The target is a bacterial thioesterase domain-containing protein.

Target sequence: MTIPIADNYCFVCGRDNPRGLKIAVTYREAEMAAETELALPREFQGWAGVIHGGILATLLDEMMAHAVWHYAGPGLTLSLEIRFHAPLKPDEPILVRGVLHTQSGSRRLAEGEVIRLADGVRIASGKSRFLLLEKN

Starting nanobody, numbered sequentially rather than by an antibody scheme: QVQLVESGGGLVQPGGSLRLSCAASGFTFSKEVLNWYRQVPGQGLEWVTSILTSSATFYADSVKGRFTVSRDNPKSTVSLQMNSLKPEDTGVYYCMALIVGKSVIPHWGQGTQVTVSS

The predicted pose of the binder on its target:
């Protein structure tokens, strides 16, 4: 299977997607982590005054994927598991991070979390499994 | 050893201004989010503002337009400019850093008293 091409159109981090979130990813090498900081405006709510859980799941998937891609190489998501621990209001700043766990072979495990930056409360968490692809 | 030391509090009349400062040490300041909290008499601890590693700022509704947070990464300081102060702003103001490592751990300063009284 050939490695997919990044064309800057990713809904989350793609700079060329006019409907995208355009998040910036930074890395913490010692933890094998990929991170972003943002606040989600009202346009991303589900119930009134509560950010849609699917948006948080999208951010978690993205950060875990960036951790895998940056530290191990491109891969396919095999599974994604999300848990929600607390509601998030619009305009509350958050940290979203994904962390690659060291694994052998072609499979990788990643974990992620959404942290409210005002008080350190864990809003959501994720676990994912990836299959690494061979480079061409 | 993470340390956060607030200063600049005092007594001021309604409509007045104060500038708070928080000097930080013991961590990589530029890589962490800084927050201001306050303990208002008769109320719980209240989040006031956050400044992110990008220097993006966020404010509680009660202080928007009156307070401005800023950071000086070379000097490892975060500052809070408080204008148009009201008696409701009276309280102890705390600087807090969320230190990101294996876990996310809040570290608090000792606080500085702000009193707004006619």
């Amino acid at each position: 299977m050939t490695i997919p091409i990044a064309d800057n159109y990713c809904f989350v981090c793609g700079r060329d997607n006019p409907r995208g979130l355009k998040i910036a990813v930074t890395y913490r090498e010692a933890e094998m982590a990929a991170e972003t900081e943002l606040a989600l405006p009202r346009e991303f709510q589900g119930w009134a005054g509560v950010i849609h859980g699917g948006i948080l799941a999208t951010l978690l998937d993205e950060m875990m994927a960036h951790a895998v891609w940056h530290y191990a190489g491109p891969g396919l998501t095999l599974s994604l598991e999300i848990r929600f621990h607390a509601p998030l209001k619009p305009d509350e700043p958050i940290l979203v991070r994904g962390v690659l766990h060291t694994q052998s072979g072609s499979r990788r495990l990643a974990e992620g979390e959404v942290i409210r930056l005002a008080d350190g409360v864990r809003i959501a968490s994720g676990k994912s499994r990836f299959l690494l692809l061979e480079k061409n | 050893q993470v340390q956060l030391v607030e200063s600049g509090g005092g007594l001021v009349q309604p409509g007045g201004s104060l500038r708070l400062s928080c000097a930080a040490s013991g961590f990589t300041f530029s890589k962490e989010v800084l927050n201001w909290y306050r303990q208002v008499p008769g109320q719980g601890l209240e989040w006031v503002t956050s400044i992110l590693t990008s220097s993006a700022t966020f404010y509680a509704d009660s202080v928007k337009g009156r307070f401005t947070v800023s950071r000086d990464n070379p000097k490892s300081t975060v500052s809070l400019q408080m204008n148009s102060l009201k008696p409701e702003d009276t309280g102890v103001y705390y600087c807090m850093a969320l230190i990101v490592g294996k876990s996310v751990i809040p570290h608090w300063g000792q606080g500085t008293q702000v009193t707004v009284s006619s």

All structures and effects here come from computational prediction, with nothing measured in the lab.

The first design pairs L34M in CDR1 with F58Y in CDR2. The binder's Leu34 has no consistent contact with the target, while its Phe58 rests against target Ala39 and Pro93. Taken as a pair, the swaps appear to disfavor predicted binding, and the starting nanobody remains the incumbent. The variant cannot be placed reliably, so its contacts are unknown. A tyrosine hydroxyl may suit that small nonpolar patch poorly, or methionine may disturb the support beneath CDR1.

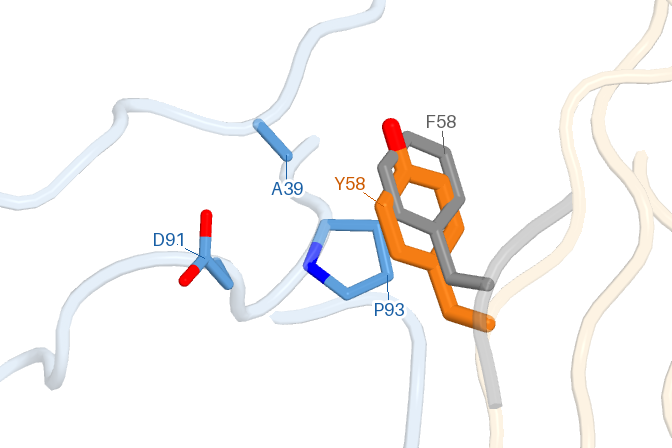
F58Y near target Ala39, Asp91 and Pro93, with the old side chain in gray, the new one in orange and target residues in blue. In every panel, a dashed line is a polar contact in that particular model; some don't hold up in repeat predictions, and the text doesn't count them.

The next design combines V33N in CDR1 with K102N in CDR3. Binder Val33 packs against target Leu117, and Lys102 only grazes target Glu31 and Arg97. Following these swaps, the modelled complex shows severely impaired binding, so neither is kept. No dependable pose emerges. A polar amide is a poor partner for leucine, which makes position 33 a reasonable suspect, although the lost charge at 102 could also matter.

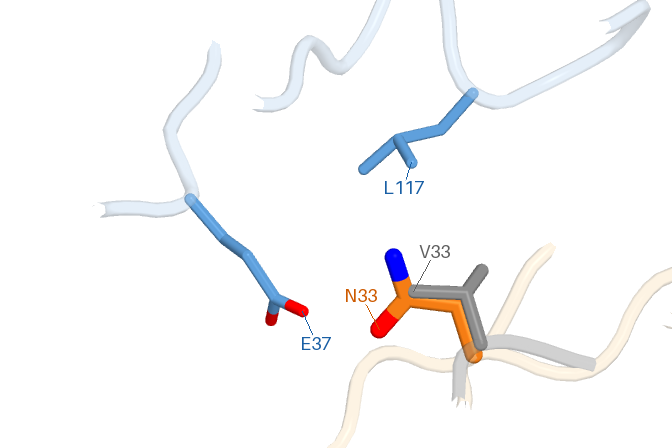
V33N laid onto the earlier design's pose, beside target Glu37 and Leu117.

I99V and K102R are both conservative CDR3 swaps. Binder Ile99 makes no lasting target contact, and Lys102 sits at the fringe near target Glu31 and Arg97. If both are introduced, the predicted verdict for binding is improvement, and this design becomes the incumbent. Val99 still has no steady partner, and Arg102 brushes the same two residues. Elsewhere, binder Asn35 gains packing against target Ala118, while binder Val100 loses it against target Leu95. These small shifts do not clearly explain the gain.

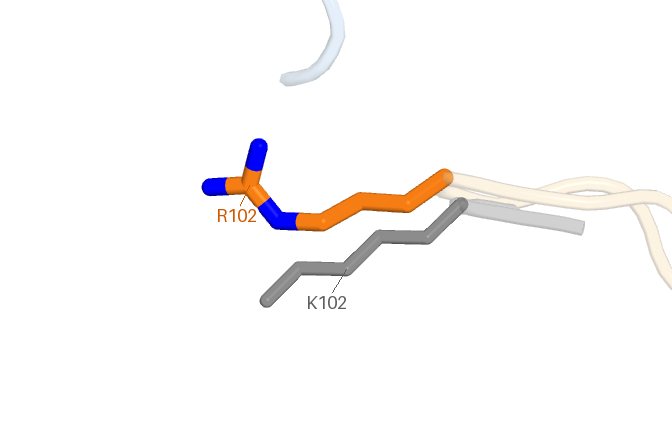
K102R, with no target residue close enough to be drawn.

F58N and L98K change two hydrophobic binder residues: Phe58, which covers target Ala39 and Pro93, and Leu98 in CDR3, which lies against target Leu117 and Gly120. Taken together, they appear to strongly disfavor predicted binding, and the incumbent stands. The prediction settles on no clear arrangement. Asparagine probably cannot replace the ring's broad surface, and lysine would bring a charge into a nonpolar contact where shedding water is costly. Either could account for the loss.

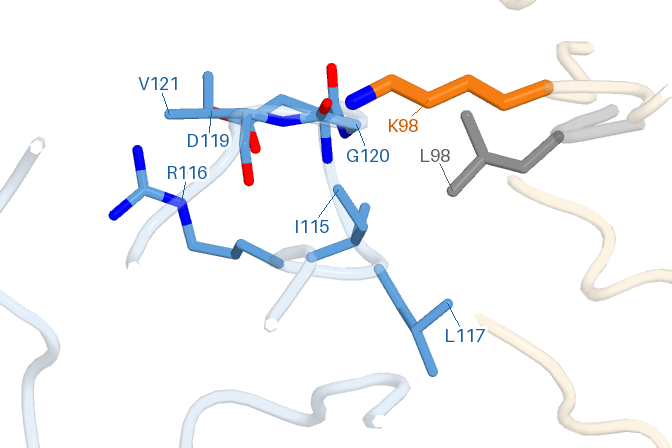
L98K laid onto the earlier design's pose, among target Ile115, Arg116, Leu117, Asp119, Gly120 and Val121.

G101D adds an acidic side chain to CDR3, where the backbone of Gly101 hydrogen-bonds to target Arg97. Following G101D, the complex shows greatly impaired binding in the prediction, and the swap is dropped. There is no trustworthy pose to inspect. Aspartate could in principle pair with the arginine, but target Glu31 is also nearby and may repel it. The loop may also need a backbone shape that only glycine adopts easily.

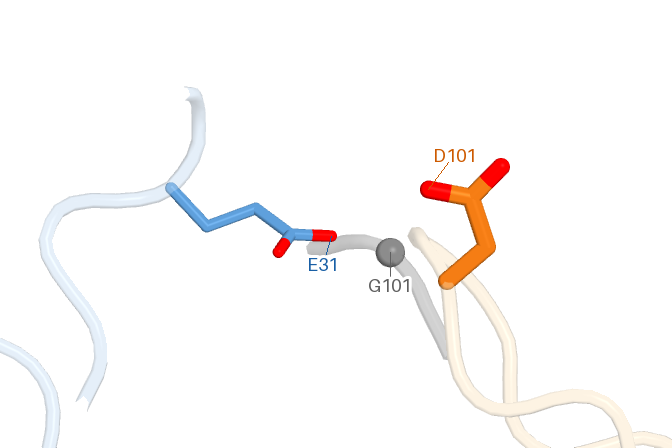
G101D beside target Glu31.

V104A trims a CDR3 valine that leans on target Ile115. If it is introduced, the computed verdict for binding is impairment, so Val104 stays. The variant's position on the target is uncertain. Since the swap removes just two methyl groups, a likely reading is that alanine is too short to maintain the hydrophobic contact.

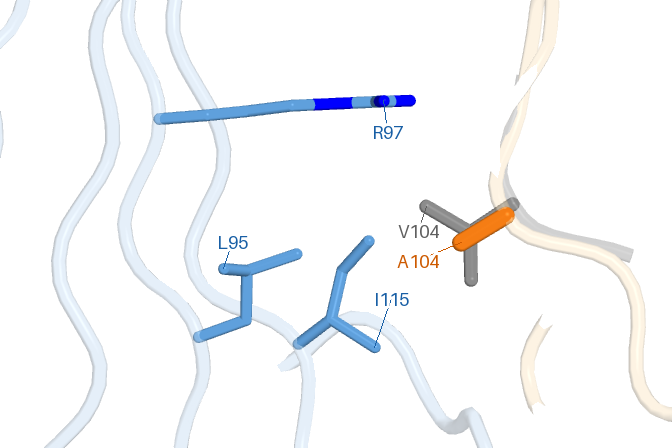
V104A with target Leu95, Arg97 and Ile115.

S50L enlarges a CDR2 serine that only just reaches target Leu117 and Ala118. Taken on its own, S50L appears to strongly favor predicted binding, and it joins I99V and K102R in the incumbent. Leu50 packs against target Pro93, Leu117 and Ala118, while binder Leu52 gives up a contact with Pro93. Leucine seems to fill an underused space, burying nonpolar target surface that the small, polar serine leaves uncovered.

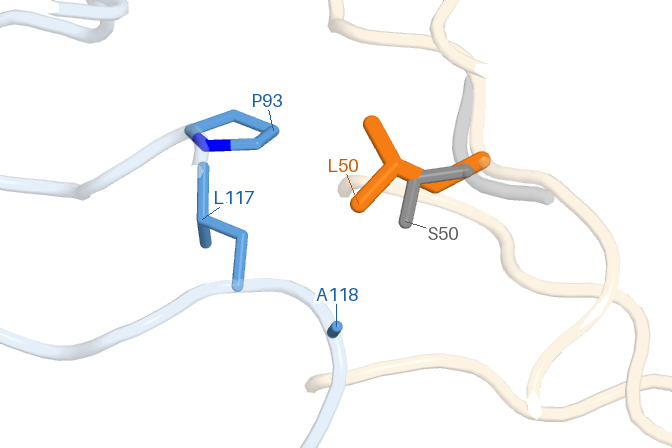
S50L with target Pro93, Leu117 and Ala118.

V33M comes with R102N. In the incumbent, Val33 contacts target Leu117, and Arg102 skims target Ala30, Glu31 and Arg97. Following the two swaps, the modelled complex shows much weaker binding, and both are discarded. Met33 keeps Leu117 and also reaches target Glu37, Asn102 stays marginal near Glu31 and Arg97, and binder Leu50 loses its packing against target Ala118. Methionine may crowd the glutamate without offering it a polar partner, but a cost from Asn102 cannot be excluded.

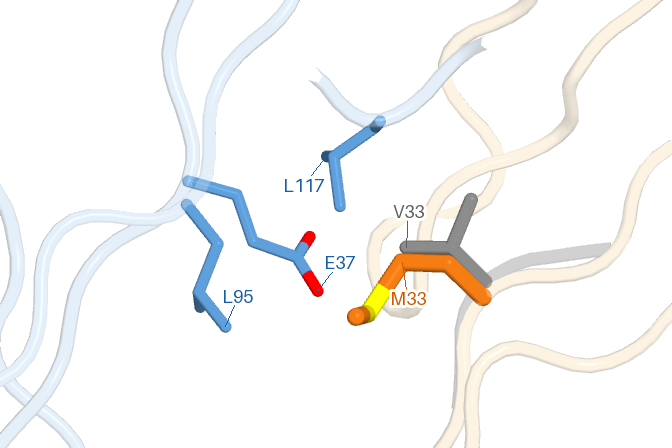
V33M with target Glu37, Leu95 and Leu117.

V33R and R102Y change the same two binder positions, again starting from valine against target Leu117 and arginine at the edge of the interface. If these are introduced, the expected verdict for binding is improvement, and both pass into the incumbent. Arg33 retains the Leu117 contact and forms salt bridges with target Glu35 and Glu37, though it lies close to the like charge of target Arg28. Tyr102 packs against target Glu31. Binder Ser54 gains backbone and side-chain hydrogen bonds to Glu37, while Leu50 loses target Ala118. Arginine plausibly suits this spot because its aliphatic stem meets the leucine and its charged tip meets the acids, but its share of the gain is not isolated.

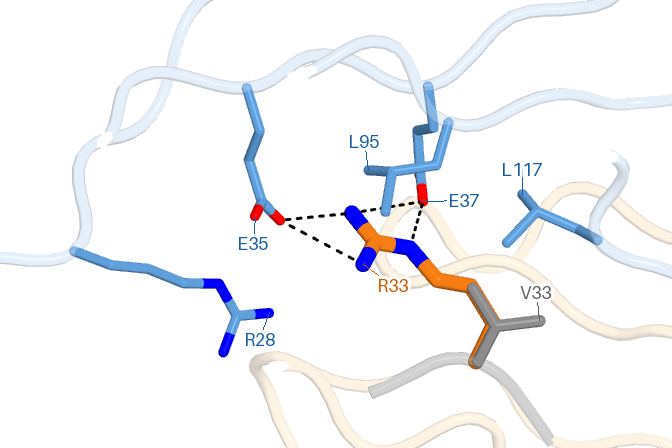
V33R among target Arg28, Glu35, Glu37, Leu95 and Leu117.

L50S and Y102P replace the binder leucine that sits on target Pro93 and Leu117 and the tyrosine that sits on target Glu31. Taken jointly, they appear to disfavor predicted binding heavily, leaving the incumbent in place. Ser50 makes only glancing contact with target Ala118, as does Pro102 with Glu31 and Arg97. Binder Asn35 loses its packing against Ala118, and Ser54 loses a hydrogen bond to target Glu37. Reopening the space at 50 fits the earlier gain from leucine, although proline may also constrain CDR3 unfavorably.

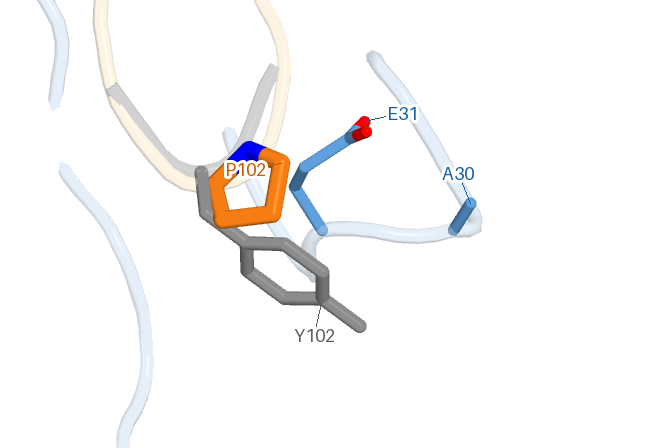
Y102P beside target Ala30 and Glu31.

Y102L exchanges the binder's ring against target Glu31 for a branched aliphatic side chain. Following Y102L, the complex shows essentially unchanged predicted binding, and the incumbent keeps Tyr102. Leu102 has only slight contact with target Glu31 and Arg97. The tyrosine's packing therefore seems dispensable, which points indirectly to Arg33 as the more useful half of the V33R and R102Y pair.

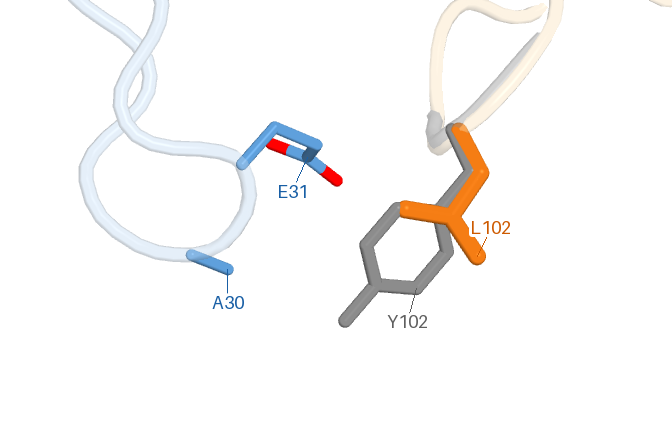
Y102L beside target Ala30 and Glu31.

L52H in CDR2 is paired with V100Q in CDR3. Binder Leu52 lies against target Glu37, and Val100 meets target Arg28 through both packing and a backbone hydrogen bond. If the pair is introduced, the predicted verdict for binding is severe impairment, and neither swap carries forward. No reliable binding geometry comes out. Both swaps put polar groups in place of aliphatic ones, possibly disturbing the fit around these charged target residues, but their effects cannot be separated.

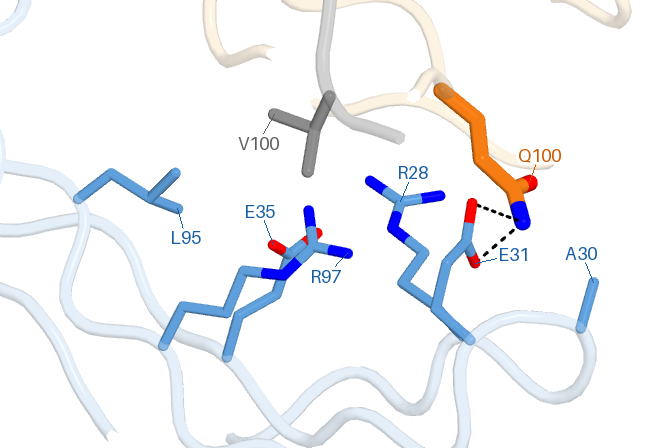
V100Q among target Arg28, Ala30, Glu31, Glu35, Leu95 and Arg97.

R33V and L50S return two binder positions to their starting residues. Arg33 bridges to target Glu35 and Glu37 and touches Leu117, while Leu50 covers target Pro93 and Leu117. Taken together, the reversions appear to strongly disfavor computed binding, and the incumbent holds. Val33 keeps only Leu117, Ser50 scarcely reaches target Ala118, and binder Ser54 loses both hydrogen bonds to Glu37. Binder Tyr37 gains packing against Ala118, but this apparently cannot offset losing both the polar network and the leucine's bulk.

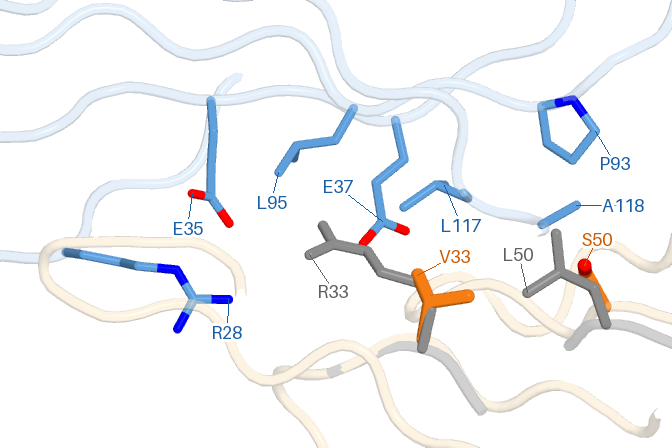
R33V and L50S with target Arg28, Glu35, Glu37, Pro93, Leu95, Leu117 and Ala118.

L52S shortens the CDR2 leucine that rests on target Glu37. Following L52S, the modelled complex shows sharply impaired binding, so Leu52 is retained. Ser52 still touches Glu37, but binder Thr53 stops packing against that glutamate and Ser54 loses its backbone hydrogen bond to it. Binder Asn35 loses target Ala118, while Tyr37 gains it and Val100 gains target Leu95. The leucine's bulk may brace CDR2 so that its neighbors can engage Glu37.

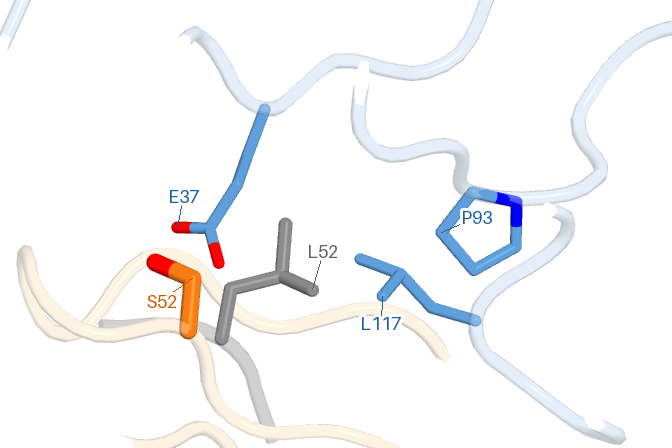
L52S with target Glu37, Pro93 and Leu117.

N35E is combined with V100T. Binder Asn35, in CDR1, hydrogen-bonds to the backbone of target Leu117 and packs against Ala118, and Val100 lies along target Arg28. If both are introduced, the computed verdict for binding is a large impairment, and the incumbent is unchanged. The variant finds no well-defined placement. Glutamate is longer than asparagine, is charged and lacks its hydrogen-bond donor, so it may fit poorly against the target backbone. Threonine preserves valine's shape, but its hydroxyl could carry a cost too.

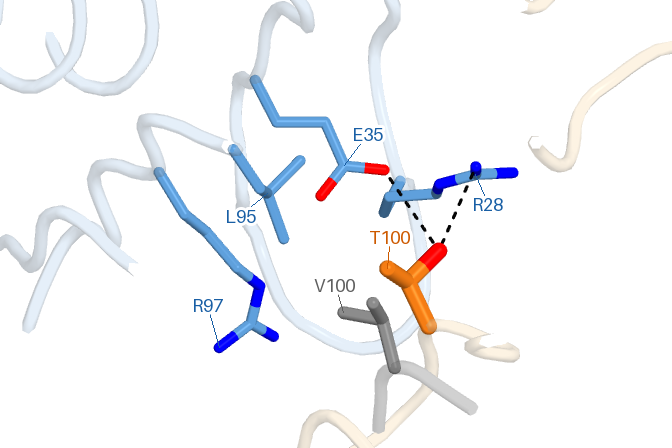
V100T with target Arg28, Glu35, Leu95 and Arg97.

The best design overall carries V33R, S50L, I99V and K102Y relative to the start. It is predicted to bind far better than the starting nanobody, and its interface is modelled with confidence.

Final sequence: QVQLVESGGGLVQPGGSLRLSCAASGFTFSKERLNWYRQVPGQGLEWVTLILTSSATFYADSVKGRFTVSRDNPKSTVSLQMNSLKPEDTGVYYCMALVVGYSVIPHWGQGTQVTVSS

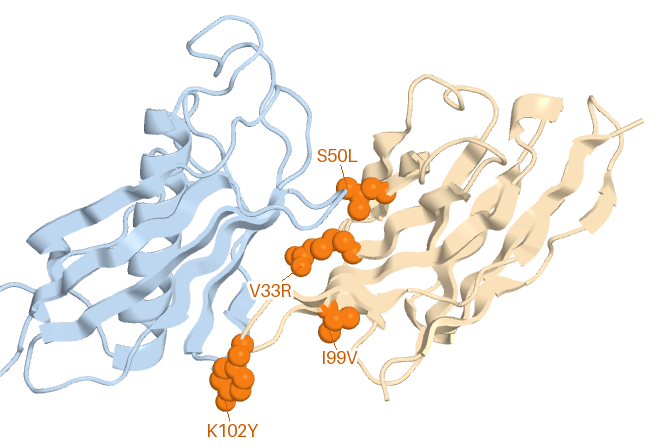
The whole final complex, with the target in pale blue, the binder in pale orange and the side chains that differ from the start as orange spheres.

The predictions favor a binder that covers the target's nonpolar surface around Pro93, Ile115, Leu117 and Ala118 with hydrophobic side chains of sufficient size. Single swaps support leucine at binder position 50 and valine at 104, while the evidence for Phe58 and Leu98 comes only from pairs. Binder Asn35 and framework Tyr37 add hydrogen bonds to the target backbone here, and framework Trp47 adds packing.

Opposite target Glu35 and Glu37, the favored arrangement has arginine at binder position 33, probably for its combination of reach and positive charge, with a bulky Leu52 and hydrogen bonds from Thr53 and Ser54. Target Arg28 is met by the binder's Lys31 backbone, acidic Glu32 and Val100, and target Arg97 by the Gly101 backbone. Position 102 accepts tyrosine or leucine about equally.

The predictions argue against shrinking binder positions 50, 52 or 104, and against aspartate at 101. Less certainly, because those swaps come in pairs, they also disfavor asparagine or methionine at 33, glutamate at 35, and more polar side chains at 58, 98 and 100.